Scientist: The target is a bacterial DUF5659 domain-containing protein: MHTQPNKITFPTDNFQLACYLISEAIPLHSVDKANPRRVVFVFEESEQRKALTQKFLAYKALVEPHRFFSAQKDLKQLIYQNR

The starting antibody Fv, numbered sequentially along each chain, is: VH: DVQLQESGPSLVKPSQTLSLTCSVTGDSSNFLSWSWIRKFPGNRLEYMGYVNLGSITSYNPSLKSRISITRDTSKNQYYLDLNSVTTEDTATYYCANGGYDYWGQGTLVTVSA VL: DIVLTQSPATLSVTPGNSVSLSCRASQSISSYLHWYQQKSHESPRLLIKAASERVSGIPSRFSGSGSGTDFTLSINSVETEDFGMYFCQQYDSRHKTFGGGTKLEIK

This is the structural model for those sequences.
């Protein structure tokens, strides 16, 4: 349930950034659904993850469309899967 | 209370494909990426690669031409295929989750004529 | 590849004494380093995350320190259950690498 950055993980509630990081093969460790109105995606922290996030925020990210769509589809299914 | 278990052949001939399965039991809802690691004789560990959501993979560059890691979430299984093996691929093979806090028990694969 | 060099290769110790194990990286990896223990006939066990963060359930006699290129795993008052192999692993990028290991054995 960590929602703050640390040396081990990078949490984000930005769905599009999460899809981008997944499509760029940054390991997704967990998804924190404790607040259903603010789902948090928890990634492995690294210098590569930081660099990708900077590209994304600067509107400089480029993606392979099938990888991005596949990440988005699976992440939506994970988020909206009801019990 | 998650358990990982590797399975597959213990003996493979050179030039064949080594195929292993990692089966996950227990509560795996927080396991969203899986890795394969191998240990050679002489206690050297090598990271082989992993698979993420969307079946997105990342491979060790030295294995990139020979390796495939896939998943079947309906069976809660993760697969390693290593093509064109040689005796230098003899190792104990492990699967682990993305955080590396859960590992399978390992399976020894010997590549021999 | 980022090379991790562990030293010594073998470390003999009498139970009750303390030891330090070294891991040196070929380039800066910040604090992106894990430590593992592997006992005979067992799988690797994650001990320390991110150079210094002890995993829940790991005894407090284990600690990690360092950043950049030089890292240390310390074991205060070694117990008989601590003998085995110890590995460091970097995760600074997608391609992870391991050190060659240090064998901790009874003196």
């Amino acid at each position: 349930m960590h929602t703050q950055p640390n040396k081990i993980t990078f949490p984000t509630d930005n769905f599009q950034l999460a899809c981008y990081l997944i499509s760029e093969a940054i390991p997704l460790h967990s998804v924190d659904k404790a607040n259903p109105r603010r789902v948090v995606f928890v990634f492995e922290e690294s210098e590569q993850r930081k660099a990708l996030t900077q590209k994304f925020l600067a509107y400089k990210a480029l993606v392979e469309p099938h990888r991005f769509f596949s990440a988005q589809k699976d992440l939506k299914q994970l988020i909206y899967q009801n019990r | 209370d998650v358990q990982l278990q590797e399975s597959g052949p213990s003996l493979v001939k050179p030039s064949q494909t080594l195929s292993l399965t990692c089966s996950v039991t227990g509560d795996s809802s927080n396991f969203l990426s899986w890795s394969w690691i191998r240990k050679f004789p002489g206690n050297r560990l090598e990271y082989m690669g992993y698979v993420n959501l969307g079946s997105i993979t990342s491979y060790n560059p030295s294995l990139k031409s020979r390796i495939s890691i896939t998943r079947d979430t309906s069976k809660n299984q993760y697969y390693l295929d290593l093509n064109s093996v040689t005796t230098e691929d003899t190792a104990t093979y492990y699967c682990a989750n993305g955080g590396y806090d859960y590992w399978g028990q390992g399976t020894l694969v010997t590549v021999s004529a | 590849d980022i090379v991790l060099t562990q030293s010594p290769a073998t470390l003999s110790v009498t139970p009750g004494n303390s030891v330090s194990l070294s891991c040196r990286a070929s380039q800066s990896i910040s604090s992106y380093l894990h430590w593992y223990q592997q006992k005979s006939h067992e799988s690797p066990r994650l001990l320390i995350k991110a150079a210094s963060e002890r995993v829940s359930g790991i005894p407090s006699r284990f600690s990690g320190s360092g950043s950049g290129t030089d890292f240390t795993l310390s074991i205060n008052s070694v117990e008989t259950e601590d003998f085995g192999m110890y590995f460091c692993q970097q995760y600074d990028s997608r391609h992870k690498t391991f050190g060659g290991g240090t064998k901790l054995e009874i003196k």

Colleague: All structures and outcomes here are computed predictions, and none has been confirmed by experiment.

Scientist: What happens with light Y to S at position 32 and R to L at position 94?

Colleague: The pair is computed to be unfavorable. Light Y32 lies against target E45, S46 and E47, hydrogen bonding to E47 and K50, whereas serine hardly reaches that surface. Leucine keeps light R94's contacts with target A25 and Q48 but loses the salt bridge to E24. Either loss could be responsible.

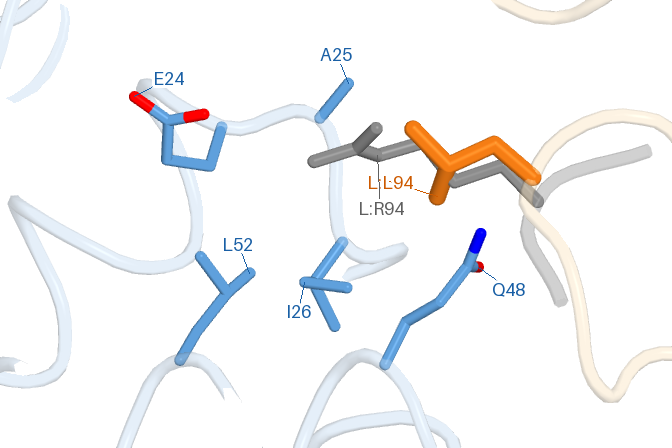
Light R to L at position 94 near target E24, A25 and Q48, with the old side chain gray, the new one orange and target residues blue. These views use one predicted model apiece and draw its polar contacts as dashes; the text goes by what most predictions agree on, which may be fewer bonds.

Scientist: And heavy S to T at position 33 with G to Q at position 54?

Colleague: That comes out far behind in the prediction. Originally heavy S33 hydrogen bonds to target L28's backbone, and heavy G54's backbone bonds to target S70 and D74. The variant cannot be placed reliably, so crowding by glutamine is only a guess.

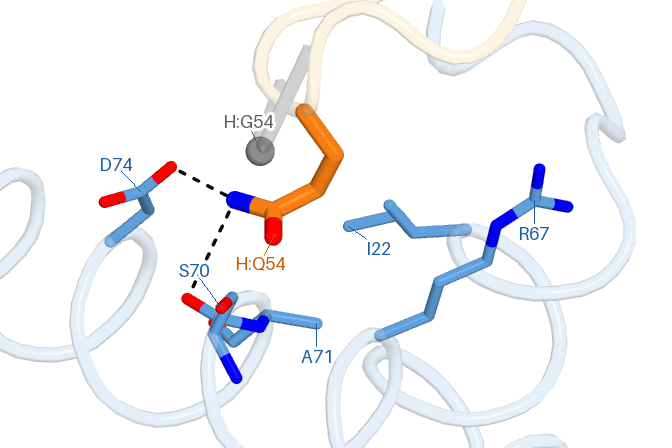
Heavy G to Q at position 54 near target S70, A71 and D74.

Scientist: What about heavy L to F at position 32 with light D to N at position 92?

Colleague: The modelled interaction gets stronger, and both substitutions enter the running best. Phenylalanine covers much the same patch as leucine, including target L28, V31 and L78. In light CDR3, aspartate only grazes the target, while asparagine makes backbone hydrogen bonds with E47 and Q48. Removing a negative charge near E47 may help, but this round cannot divide the credit.

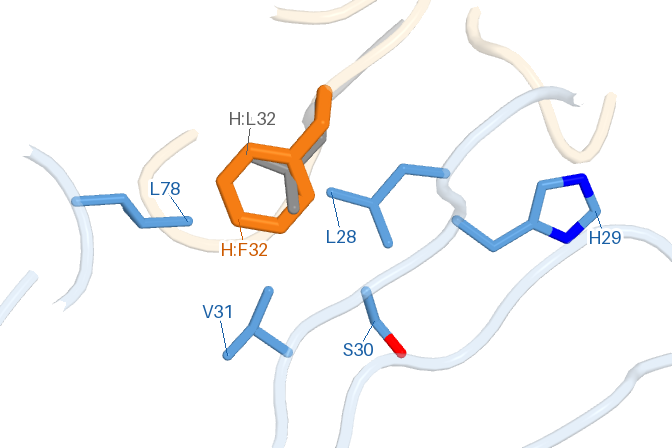
Heavy L to F at position 32 near target L28, S30, V31 and L78.

Scientist: How do heavy T to V at position 57 and light S to K at position 93 fare?

Colleague: The prediction is about level, so neither is kept. Heavy 57 stays at the fringe of target A25 and R67, and lysine loosens light S93's contact with target Q48 without finding another partner.

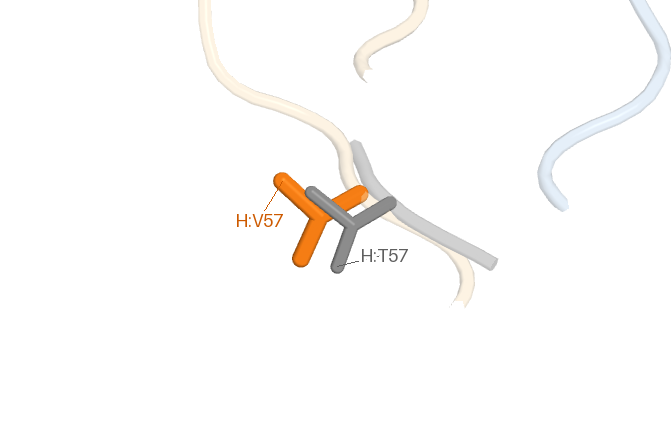
Heavy T to V at position 57, with no target residue close enough to draw.

Scientist: And light Y to K at position 32?

Colleague: It underperforms badly in silico. Lysine gains a salt bridge to target E47 but puts a positive charge beside target K50, tyrosine's hydrogen-bond partner. Neighboring light S30 and N92 also lose contacts. Repulsion and the missing ring probably outweigh the new bridge.

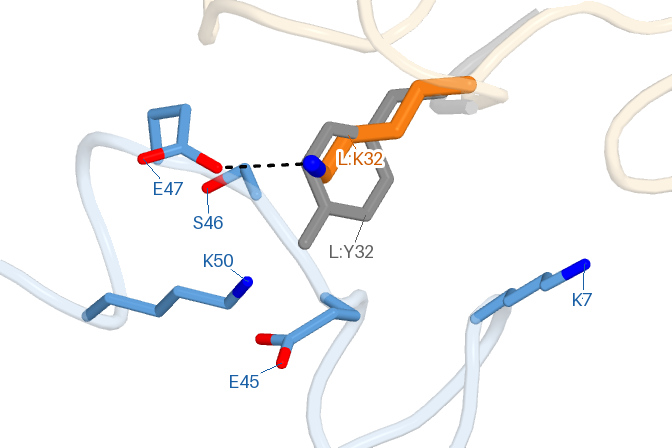
Light Y to K at position 32 near target E45, S46, E47 and K50.

Scientist: What does heavy S to D at position 29 do?

Colleague: The modelled interaction is essentially unchanged. Neither residue at this CDR1 position makes steady contact with the target, and serine stays.

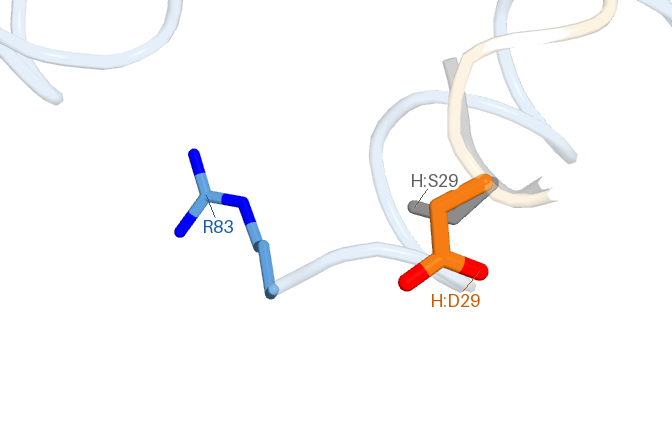
Heavy S to D at position 29 near target R83.

Scientist: And light Y to H at position 91?

Colleague: It comes out even in the prediction and is not kept. Histidine preserves tyrosine's contact with target E44 and adds a hydrogen bond to E45's backbone, though contacts elsewhere slip. A smaller polar ring seems tolerated.

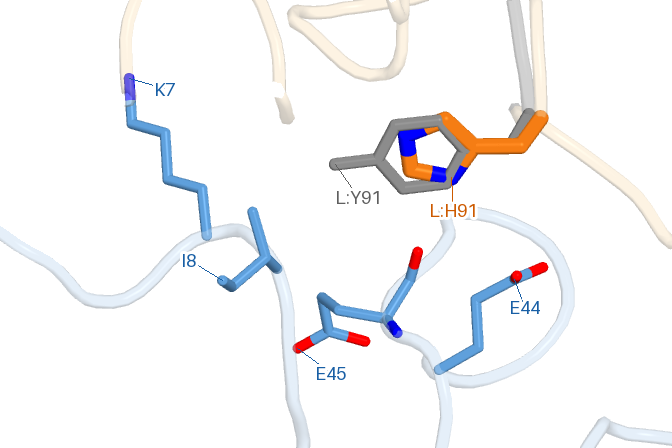
Light Y to H at position 91 near target E44 and E45.

Scientist: What about heavy S to V at position 29 with light K to R at position 49?

Colleague: The pair is computed to be neutral and is left out. Heavy 29 still has no steady partner, and arginine only brushes target I8, where the framework lysine rests. Heavy F31 gains contact with target Q77 and L78, without a net benefit.

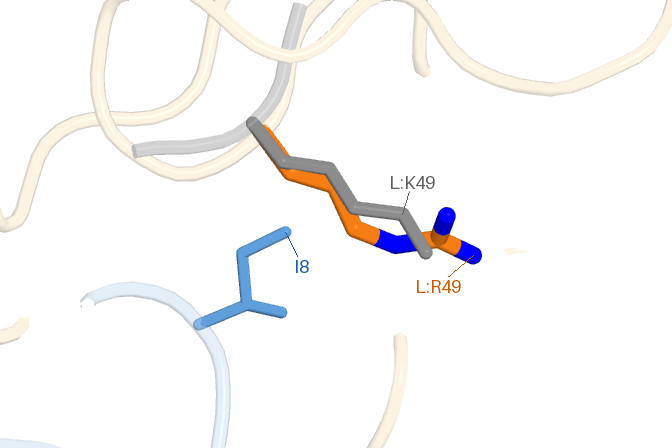
Light K to R at position 49 near target I8.

Scientist: And light S to M at position 93?

Colleague: It performs about the same in silico, so serine remains. Like lysine, methionine makes less contact with target Q48 than serine does, suggesting that extra length is of no use here.

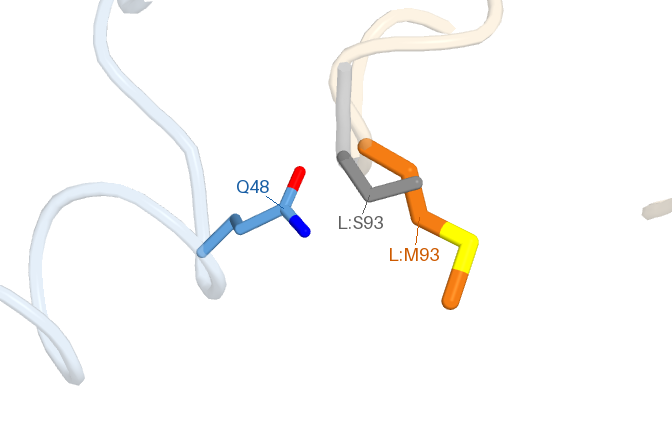
Light S to M at position 93 near target Q48.

Scientist: How about light S to R at position 31 with Y to W at position 91?

Colleague: The modelled interaction gets weaker. Arginine hydrogen bonds to target N6, which serine only grazes, and tryptophan reaches target I8 as well as E44. However, light S30, E53 and S93 lose their contacts with target E47, I8 and Q48, respectively. The added bulk may unsettle the neighbors.

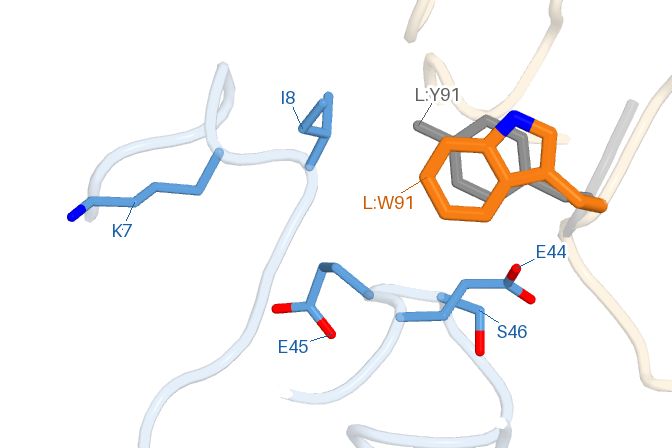
Light Y to W at position 91 near target I8, E44 and E45.

Scientist: And light S to G at position 93?

Colleague: Glycine comes out behind in the prediction. Contact with target Q48 fades, but it also does with lysine and methionine, so that alone is no explanation. Glycine may make the loop too flexible between light N92 and R94, which both bond to the target.

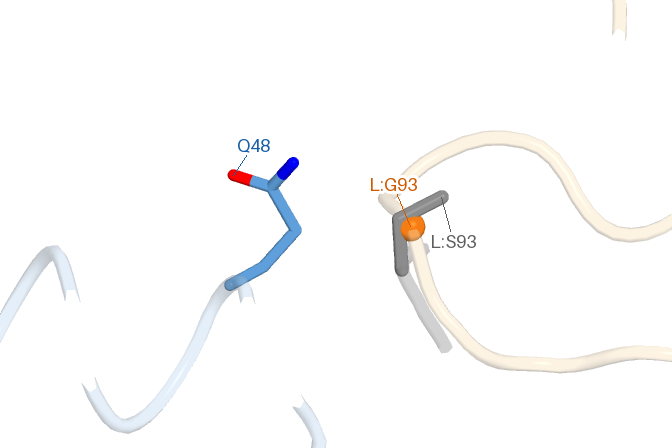
Light S to G at position 93 near target Q48.

Scientist: What about heavy S to A at position 29?

Colleague: There is no appreciable computed change, and serine stays. Serine has no steady partner and alanine merely skims target R83, so this position seems peripheral.

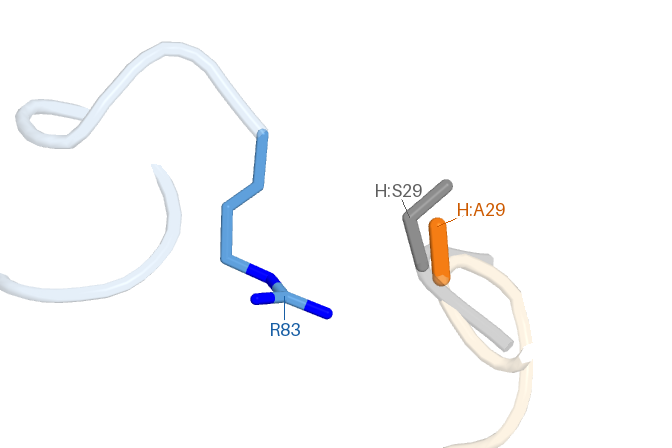
Heavy S to A at position 29 near target R83.

Scientist: And heavy I to V at position 56 with light N to L at position 92?

Colleague: Together they underperform in silico. Valine touches the same target residues as isoleucine, I22, S23, A25 and R67, with less hydrophobic bulk. Leucine keeps asparagine's backbone bond with target E47 but loses the one with Q48. Either could carry the cost.

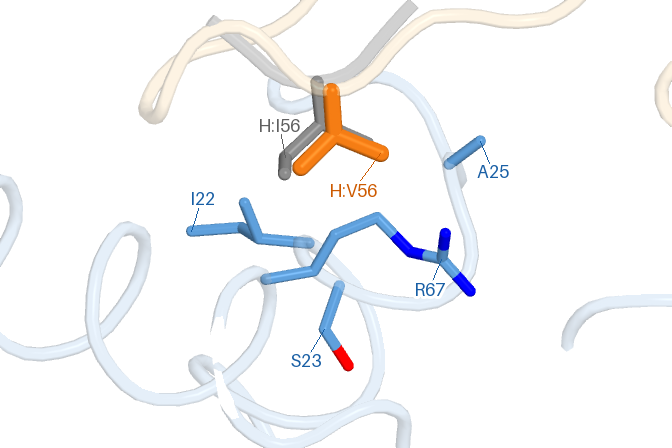
Heavy I to V at position 56 near target I22, S23, A25 and R67.

Scientist: What happens with heavy G to S at position 54?

Colleague: It is computed to be favorable and joins the running best. A side-chain hydrogen bond to target D74 replaces glycine's backbone bond, and heavy N52 shifts its bond from target I26's backbone to I22's. A small hydroxyl group plausibly suits the carboxylate while needing little room.

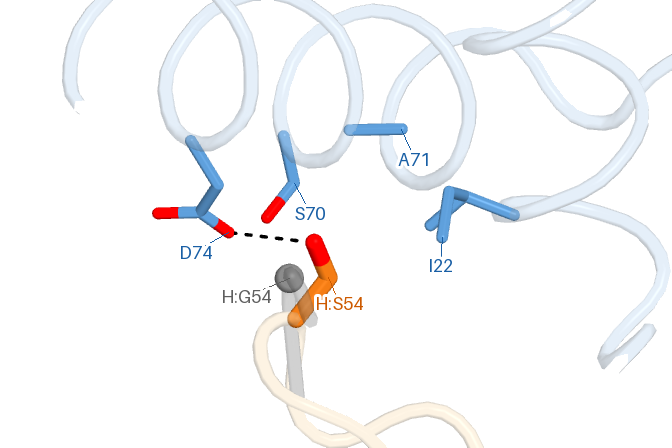
Heavy G to S at position 54 near target I22, S70 and D74.

Scientist: And heavy F back to L at position 32?

Colleague: The modelled interaction gets weaker, so phenylalanine stays. Leucine retains target L28, S30 and L78 but loses H29 and V31. This isolates a preference for phenylalanine in the running best, probably because the ring covers more of this largely hydrophobic patch.

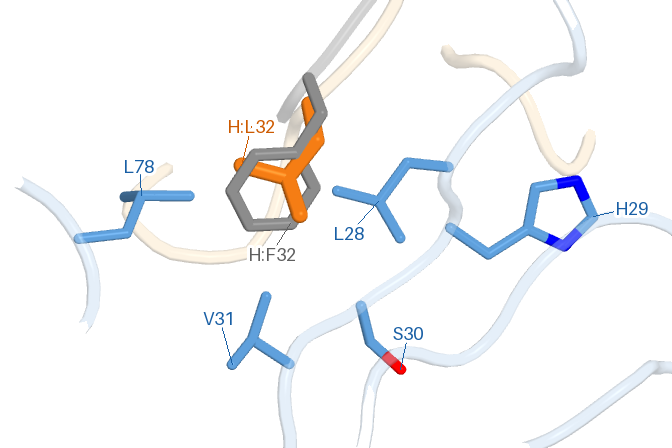
Heavy F to L at position 32 near target L28, H29, S30, V31 and L78.

Scientist: What about heavy S to V at position 33 with G to P at position 99?

Colleague: The pair outperforms the running best in silico, and both are carried forward. Serine and glycine make only glancing contacts here, whereas valine sits against target P27 and proline against H29. Both add nonpolar surface, and proline may stiffen heavy CDR3, but their contributions cannot be separated.

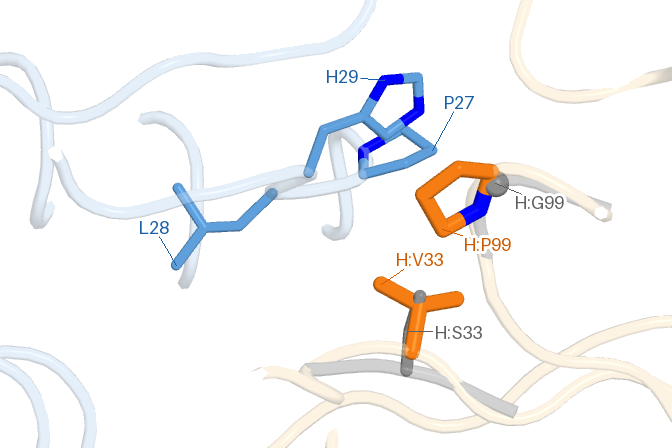
Heavy S to V at position 33 and G to P at position 99 near target P27, L28 and H29.

Scientist: And heavy F to I at position 32 with L to R at position 53?

Colleague: That is computed to be strongly unfavorable. Isoleucine gives up phenylalanine's contacts with target H29, V31 and L78. Arginine forms a salt bridge with target D74 but loses leucine's contact with I22. The lost hydrophobic coverage likely matters more than the charge pairing.

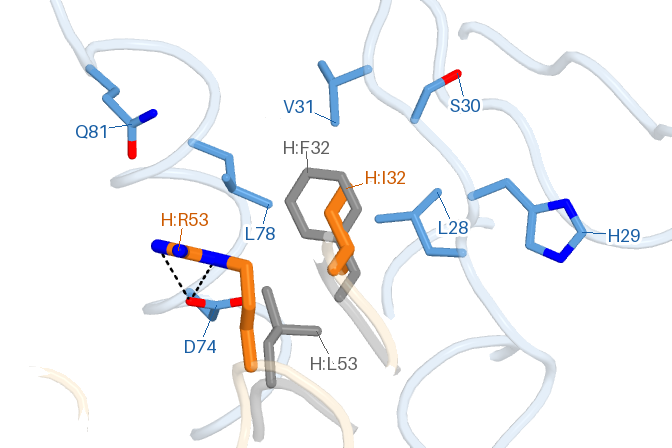
Heavy F to I at position 32 and L to R at position 53 near target L28, V31, D74 and L78.

Scientist: How about heavy N to Y at position 52 with light Y to H at position 32?

Colleague: They come out far behind in the prediction. Heavy Y52 trades asparagine's bond to target I22's backbone for bonds to I26 and L28 and broad contact, but heavy Y50, L53 and I56 each lose a partner, hinting at crowding. Light H32 bonds to target E47 and loses K50. The blame cannot be assigned to either alone.

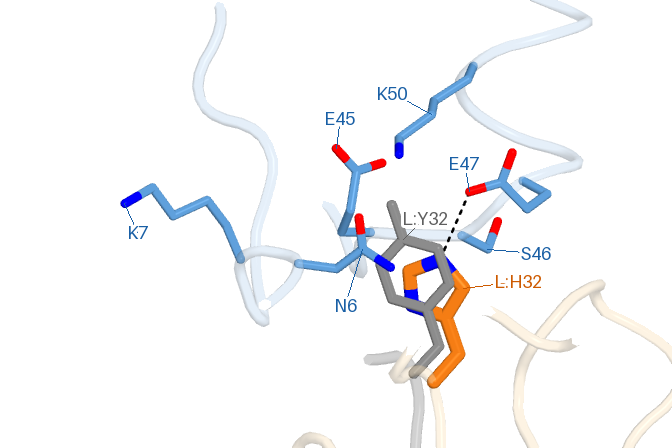
Light Y to H at position 32 near target E45, S46, E47 and K50.

Scientist: Which design is best overall?

Colleague: The one carrying heavy F32, V33, S54 and P99 with light N92. It comes out far ahead of the start in the prediction, with a confidently modelled interface: VH: DVQLQESGPSLVKPSQTLSLTCSVTGDSSNFFVWSWIRKFPGNRLEYMGYVNLSSITSYNPSLKSRISITRDTSKNQYYLDLNSVTTEDTATYYCANGPYDYWGQGTLVTVSA VL: DIVLTQSPATLSVTPGNSVSLSCRASQSISSYLHWYQQKSHESPRLLIKAASERVSGIPSRFSGSGSGTDFTLSINSVETEDFGMYFCQQYNSRHKTFGGGTKLEIK

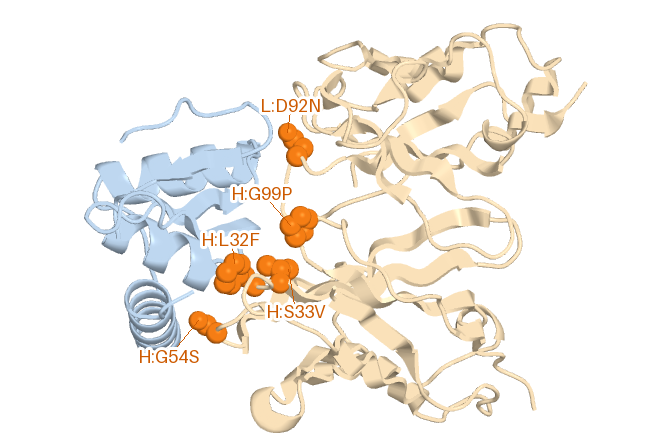
The whole final complex, with the target pale blue, the binder pale orange and side chains that differ from the start as orange spheres.

Scientist: So what does this target want from a binder?

Colleague: On the heavy chain, the predictions favor close nonpolar coverage: F32 over target L28 to V31 and L78, L53 and I56 around target I22, and the V33 and P99 pair against target P27 and H29. Compact polar residues complete it, with heavy S54 bonding to target D74 and N52 to the target's backbone.

On the light chain, they favor Y32 spanning target E45 to E47 and reaching K50, a modest ring at 91, and neutral N92 beside target E47 and Q48. Light R94 and K96 pair with target E24 and E44, though neither is tested alone. Heavy 29 offers little.

The predictions argue against smaller residues at heavy 32, lysine at light 32 and glycine at light 93. Paired substitutions also suggest caution with added bulk at heavy 52 and 54 or light 31 and 91, and with salt bridges gained at the expense of an existing close fit.